# Fitting a minibinder to a DUF6388 family protein

The surface covered by the binder was mostly helical, with nonpolar side chains bordered by glutamates and other polar groups. It belonged to a DUF6388 family protein from Pantoea eucalypti, and the binder was a 69-residue miniprotein with three helices. All structures and binding effects described here were computed, and however plausible, none was measured.

Target sequence: MTKKELNYIELGIEEFKKHHPSLVEGLASRAKNEADSLGLGVQEYHEHLILNAYTDKLSKEGIQNILEYHVTKYEKNPVRAREVITEYHKGQADALGMSWEEYKILNRF

Starting binder: MEKYYEKLKEYYYNIIKNSNLSPEIIKFAKSLIDKEFDIAKKKELKLQELANKIEMIAVFPYLAEKRKQ

A model of the two together, with the target as the first chain:
């Protein structure tokens, strides 16, 4: 994953935080109580708990590809959106040591 | 399929390992990745289902780096 791809996901996380302030605050209290026993910074653990909650929400909504969902939602230019999604998949193929043709067959792309 | 699980694991390990995170957070993130791979093997998850779970773990180091700047 690239910084560009992570920026799209970050937009989704920030929107989730804005729409769920009571949840975010409750997770901050949990992080304050738990982080020390895990050997973690409070702010870092809080962010992890938020990411877990957001991941669970996306799973319950039936999101099949998190990156494609975020690019489609936040990239207003559809040509650019398709380019970002294609680059993501080519990057995954490379990381897996898979040819582009093999990747397309396995993932029905 | 199992060879691709190991390659995904190595890919995300390298992202976490090469981050500016503390050793404690790296260890925690790697343990989360291990847990997800064990679940995926047991349930025979598709590669994309596993990638979805692991990608959110990889977002964690990125956000931590950004907040330090």
């Amino acid at each position: 994953m690239t910084k560009k791809e992570l920026n799209y996901i970050e937009l989704g996380i920030e929107e989730f935080k804005k729409h769920h302030p009571s949840l975010v605050e409750g997770l901050a209290s949990r992080a304050k109580n738990e982080a020390d026993s895990l050997g973690l910074g409070v702010q870092e653990y809080h962010e992890h708990l938020i990411l877990n909650a957001y991941t669970d929400k996306l799973s319950k909504e039936g999101i099949q590809n998190i990156l494609e969902y975020h690019v489609t939602k936040y990239e207003k230019n559809p040509v650019r959106a398709r380019e970002v999604i294609t680059e993501y998949h080519k990057g995954q193929a490379d990381a897996l040591g898979m040819s582009w043709e093999e990747y397309k067959i396995l993932n029905r792309f | 399929m199992e060879k691709y699980y190991e390659k995904l694991k190595e890919y995300y390990y390298n992202i976490i390992k090469n981050s500016n995170l503390s050793p404690e957070i790296i260890k925690f993130a790697k343990s989360l990745i291990d847990k997800e791979f064990d679940i995926a093997k047991k349930k025979e998850l598709k590669l994309q289902e596993l990638a979805n779970k692991i990608e959110m773990i990889a977002v964690f180091p990125y956000l931590a780096e950004k907040r330090k700047q």

Binder helix 1 lay against target A95 and L96, helix 2 against target L40, E44 and H48, and helix 3 across target L6, I9, L51 and I66. Each variant was made from, and compared with, the parent, meaning the best design so far. Residues below belong to the binder unless assigned to the target.

## The flanking helices and the face of helix 3

K7V, in helix 1, was predicted to impair binding, and the starting design remained the parent. Both side chains packed against target L96, but some helix 3 contacts disappeared. The local contacts did not explain the result, although valine does favor helices less than lysine.

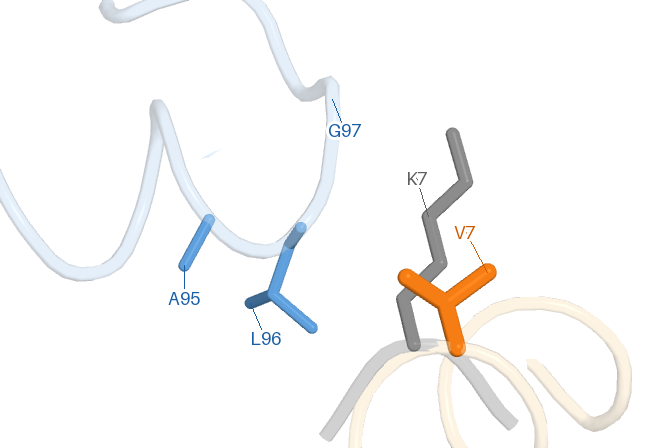
K7V beside target A95, L96 and G97, with the old side chain gray, the new one orange and target residues blue. Dashes in these pictures mark polar contacts in a single prediction; the text counts only contacts that most of the models share.

Y62W, in helix 3, left predicted binding about the same and was not kept. Tryptophan covered target K3 and L6 as tyrosine had, but lost the hydrogen bond to target N7. An aromatic face may have mattered more than that bond.

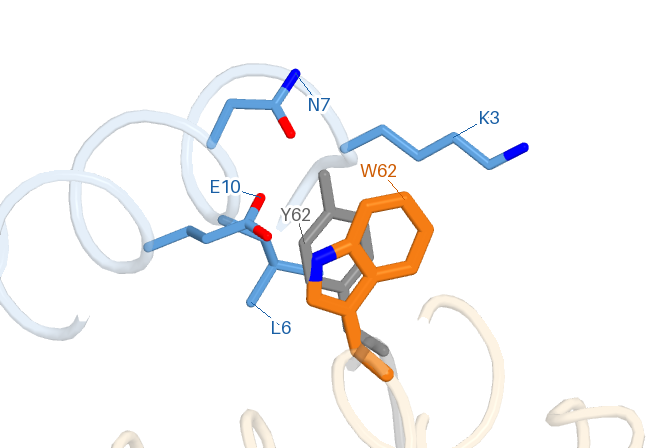
Y62W with target K3, L6, N7 and E10.

F28L+K66D made the design less likely to bind, by the model. In helix 2, F28 had rested on target L40, Y45 and H48, whereas leucine only grazed the patch. In helix 3, aspartate gave up the lysine's salt bridge to target E10. The binder also shifted, and either edit could have been responsible.

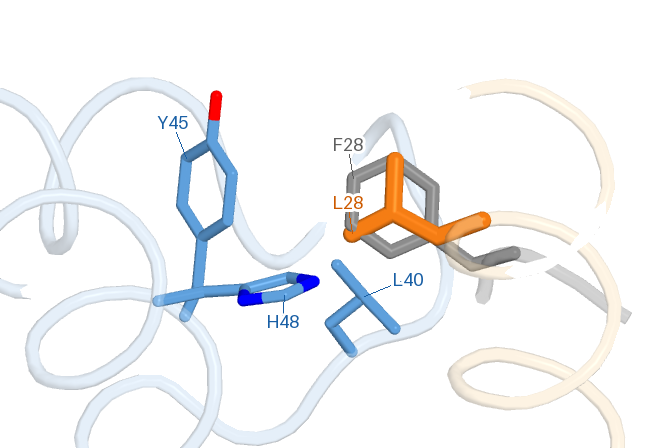
F28L with target L40, Y45 and H48.

With V59H, in helix 3, predicted binding hardly changed, and the parent stayed. Valine had packed against target L6, I9 and L51. Histidine kept L6 and reached target M1, hydrogen-bonding to its backbone, so the new contacts perhaps offset those lost.

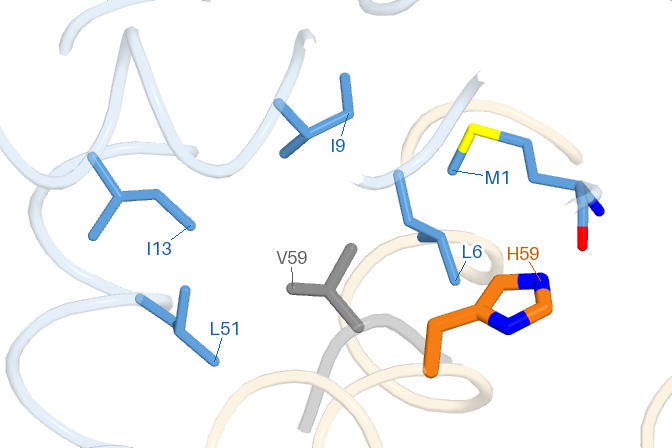
V59H among target M1, L6, I9, I13 and L51.

L32A+K68E was predicted to impair binding. Alanine in helix 2 no longer reached target H48. Near the end of helix 3, glutamate lost the lysine's faint contact with target E44. Lost packing or added negative charge near an acidic surface could each have contributed.

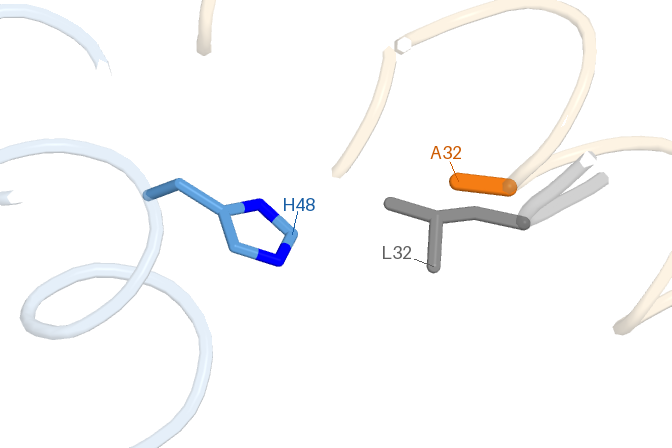
L32A beside target H48.

## Around target H48 and L51, and out to helix 1

F60L, in helix 3, was predicted to improve binding greatly and became the parent. Phenylalanine had packed against target E44, H48 and L51, and leucine kept the last two while exchanging E44 for E47. Meanwhile S22, in the loop before helix 2, gained side-chain and backbone hydrogen bonds to target E44. The smaller side chain plausibly let that glutamate and the loop meet.

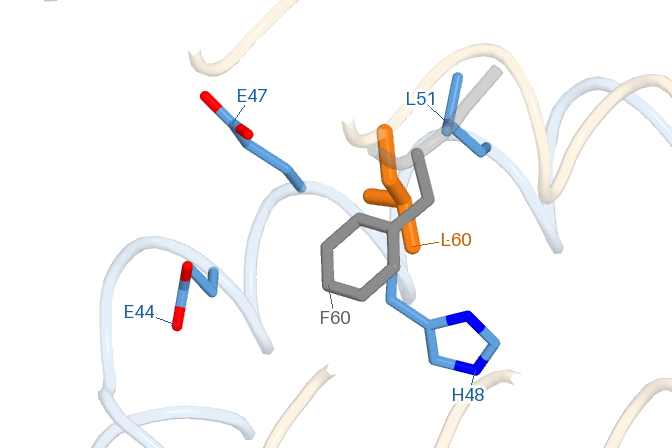
F60L with target E44, E47, H48 and L51.

Y12K, in helix 1, made binding far less likely, by the model. Tyrosine had only brushed target M1 and Q92, and lysine made no lasting contact. So small a change at the interface did not account for the drop, and the ring may have supported the binder's own fold.

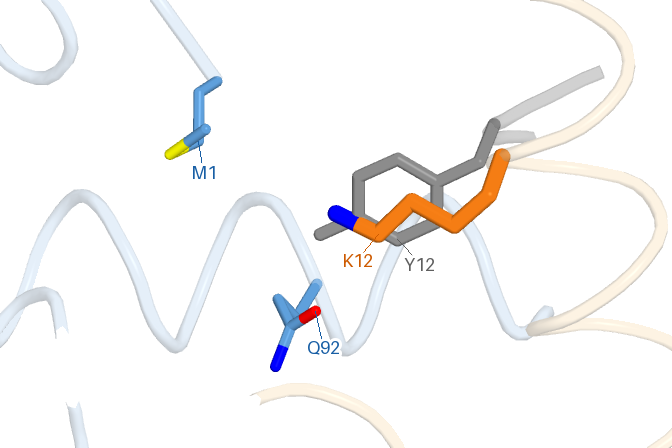
Y12K near target M1 and Q92.

For E24V+M56V, the prediction was severely impaired binding. Position 24, in helix 2, still touched target G39. In helix 3, valine kept the methionine's contacts with target I9, T55 and I66 but fell short of Y54. The binder shifted, and S22 lost its backbone bond to target E44. Shorter reach at 56 was a possible cause, though neither edit was tested alone.

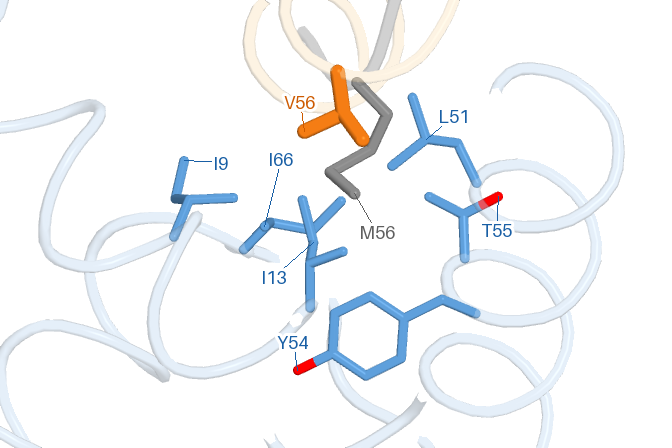
M56V among target I9, I13, L51, Y54, T55 and I66.

E24K+L60F was also predicted to impair binding greatly. Lysine stayed against target G39, while the restored phenylalanine returned to target E44 and the S22 hydrogen bonds vanished. This supported the idea that the ring obstructed the loop, although the charge reversal at 24 could have contributed.

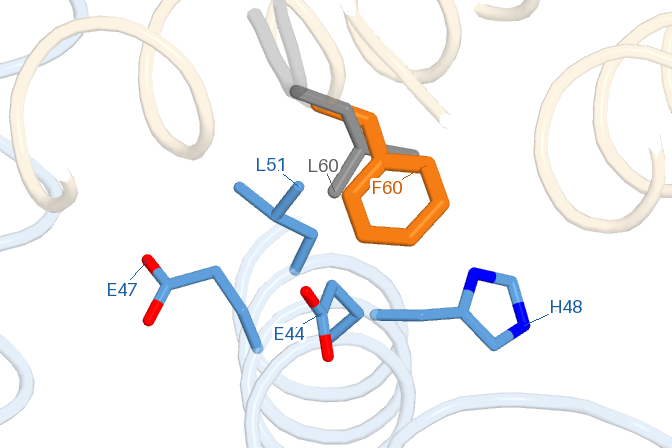
L60F with target E44, E47, H48 and L51.

The model found L21F+L60D much less likely to bind. In the loop, phenylalanine lost the leucine's light touch on target E44. Aspartate at 60 hydrogen-bonded to target H48 but no longer packed against E47. A carboxylate beside target L51 and nearby glutamates was probably costly, though its effect was not isolated.

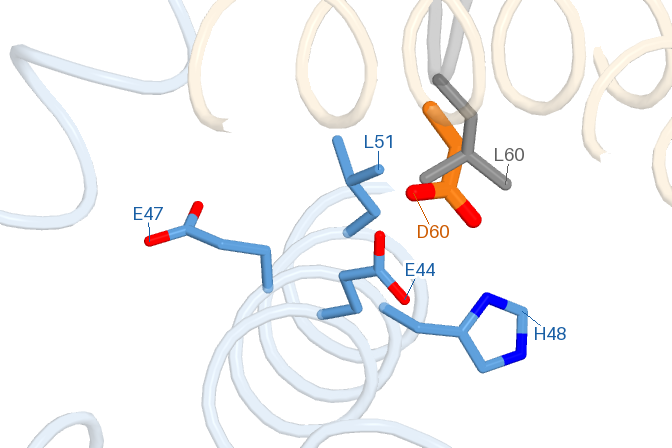
L60D with target E44, E47, H48 and L51.

F28N alone was predicted to impair binding sharply. Asparagine kept target L40 but lost Y45 and H48, and the S22 bonds to target E44 disappeared. As with the earlier leucine, a smaller side chain seemed unable to span this patch.

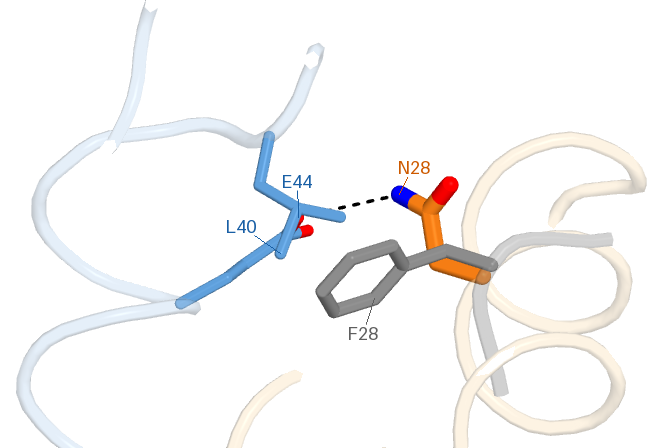
F28N near target L40 and E44, with the old binder laid onto the new pose.

V59A brought a large predicted impairment of binding. Valine had packed against target L51 in this parent, whereas alanine merely grazed target L6. Since histidine had been tolerated in the starting design, the position seemed to need some bulk more than valine specifically.

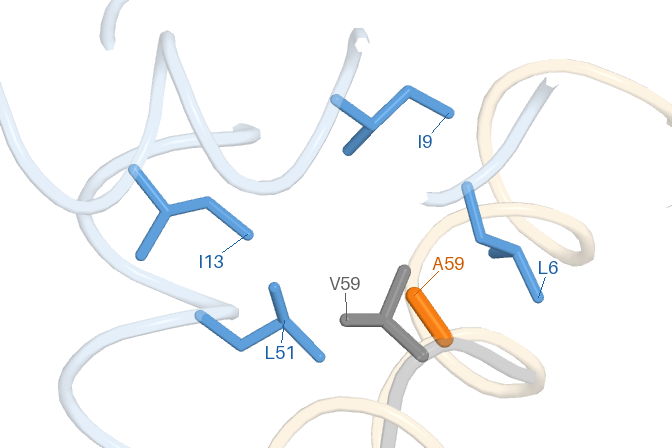
V59A among target L6, I9, I13 and L51.

## The target's N-terminus and acidic edge

Y11H+I15M, both in helix 1, was about as likely to bind as the parent, by the model, and was set aside. Histidine kept the packing on target A95 but lost the hydrogen bond to the backbone of target M1. Methionine, like isoleucine, only skimmed that target residue. The lost bond appeared dispensable in this combination.

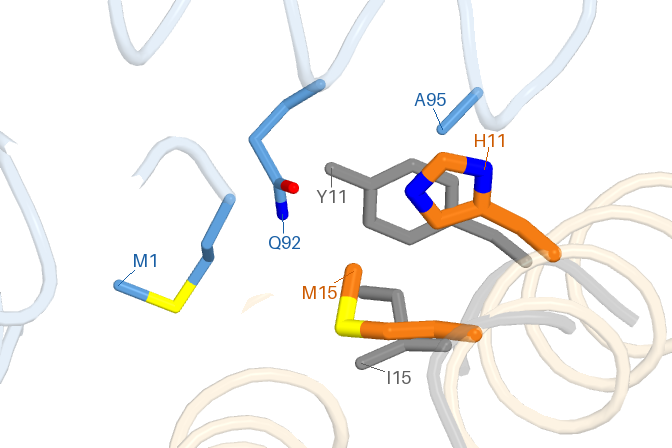
Y11H+I15M near target M1, Q92 and A95.

Y62S+L63I, in helix 3, was predicted to impair binding. Serine still touched target L6 and hydrogen-bonded to E10, but lost the ring's packing on N7 and E10. Isoleucine kept target E47 while losing E10 and L51. Both edits thinned the packing, so the cost could not be assigned to either.

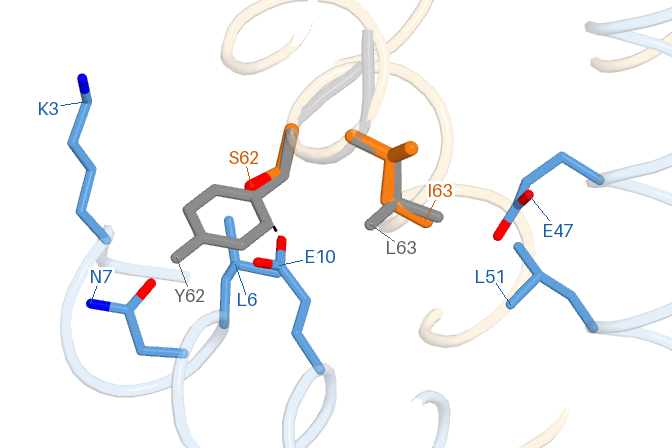
Y62S+L63I with target K3, L6, N7, E10, E47 and L51.

L47F+M56Y, also in helix 3, left the design far less likely to bind, by the model. Phenylalanine packed against target L96, which leucine had scarcely reached. Tyrosine kept target T55 but lost I9, Y54 and I66. A rigid ring may have fitted poorly where flexible methionine had settled, though the edits were not separated.

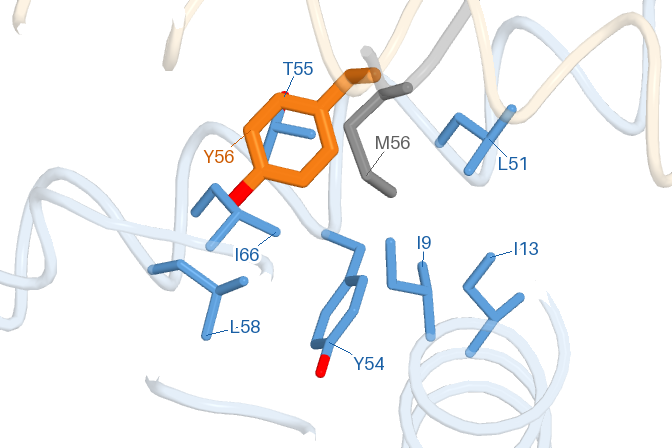
M56Y among target I9, I13, L51, Y54, T55, L58 and I66.

Binding was predicted to suffer with R67Q, near the end of helix 3. Arginine had touched target Q43 and formed a salt bridge with E47. Glutamine hydrogen-bonded to both, but neutral bonds apparently did not replace the charge pairing.

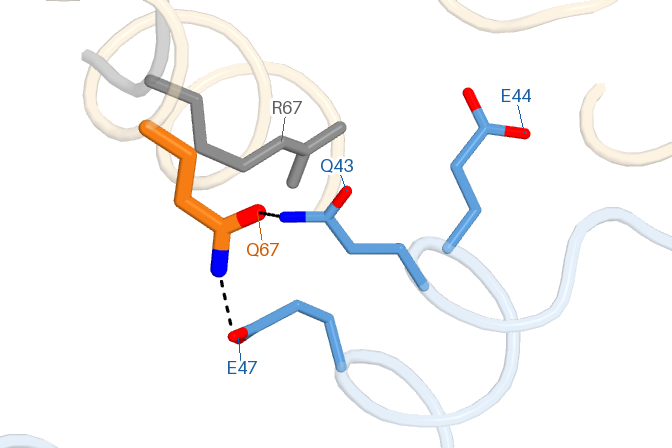
R67Q with target Q43, E44 and E47.

L63K made binding less likely, by the model. Lysine formed salt bridges with target E10 and E14, but lost the leucine's packing on target L51 and approached the like charge of target K17. The new ion pairs seemingly failed to repay those costs.

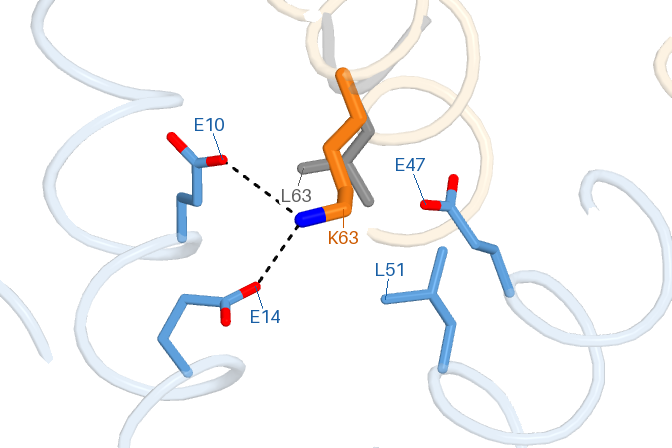
L63K with target E10, E14, E47 and L51.

## Around target Q92 and E44

L8Y+L47R was predicted to improve binding greatly and became the parent, with F60L retained. In helix 1, L8 had touched only target L96, while tyrosine also covered A95 and Q92 and hydrogen-bonded to Q92. L47 had made little contact, but arginine packed against target L96 and Y103 and hydrogen-bonded to Q92, Y103 and N107. Both side chains combined a nonpolar body with a polar tip, which probably suited this mixed surface, but their shares of the gain were unknown.

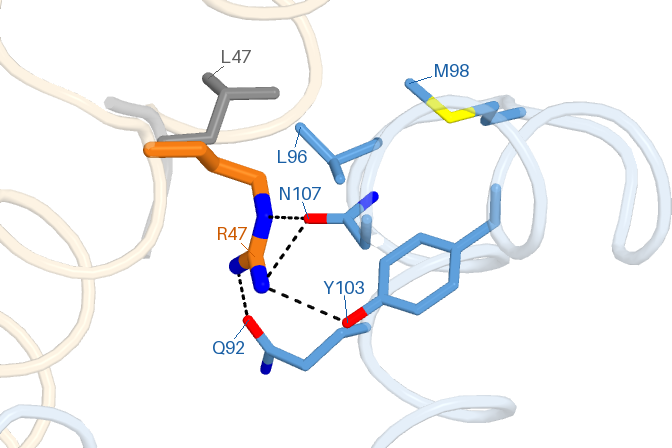
L47R with target Q92, L96, M98, Y103 and N107.

L21I made no clear difference to predicted binding and was not adopted. Isoleucine lost the leucine's marginal contact with target E44, which apparently contributed little.

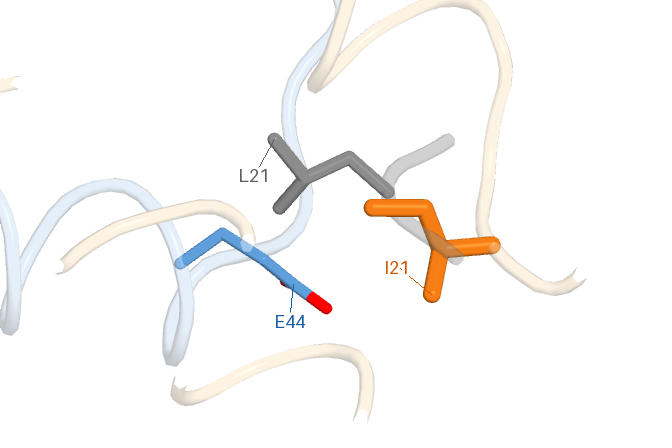
L21I near target E44.

## What the target surface favored

The best design was L8Y+L47R+F60L. By the model, it was far more likely to bind than the starting design, and its interface was predicted with confidence.

Final binder: MEKYYEKYKEYYYNIIKNSNLSPEIIKFAKSLIDKEFDIAKKKELKRQELANKIEMIAVLPYLAEKRKQ

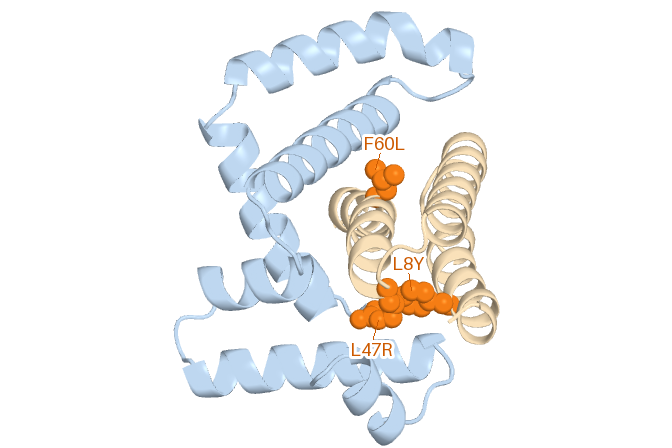
The final complex, with the target pale blue, the binder pale orange and side chains that differ from the start as orange spheres.

At the center, the predictions favored leucine at 60 against target H48 and L51, with room for S22 to bond to target E44. Around it they favored an aromatic ring at 28, flexible methionine at 56, something larger than alanine at 59, and leucine at 63. Position 62 accepted either tyrosine or tryptophan.

At the edges, they favored arginine at 67 for target E47, and tyrosine at 8 together with arginine at 47 for the surface around target Q92 and L96. K7 and Y12 were best retained, for reasons the contacts left unclear. Q48, N52 and E55 hydrogen-bonded to the target in both the starting and final designs but were never varied.

The predictions argued against shrinking 28 or 59, trading packing at 63 for charge, or neutralizing 67. Less certainly, because the edits came in pairs, they also disfavored valine or tyrosine at 56 and aspartate at 60 or 66, beside the target's glutamates.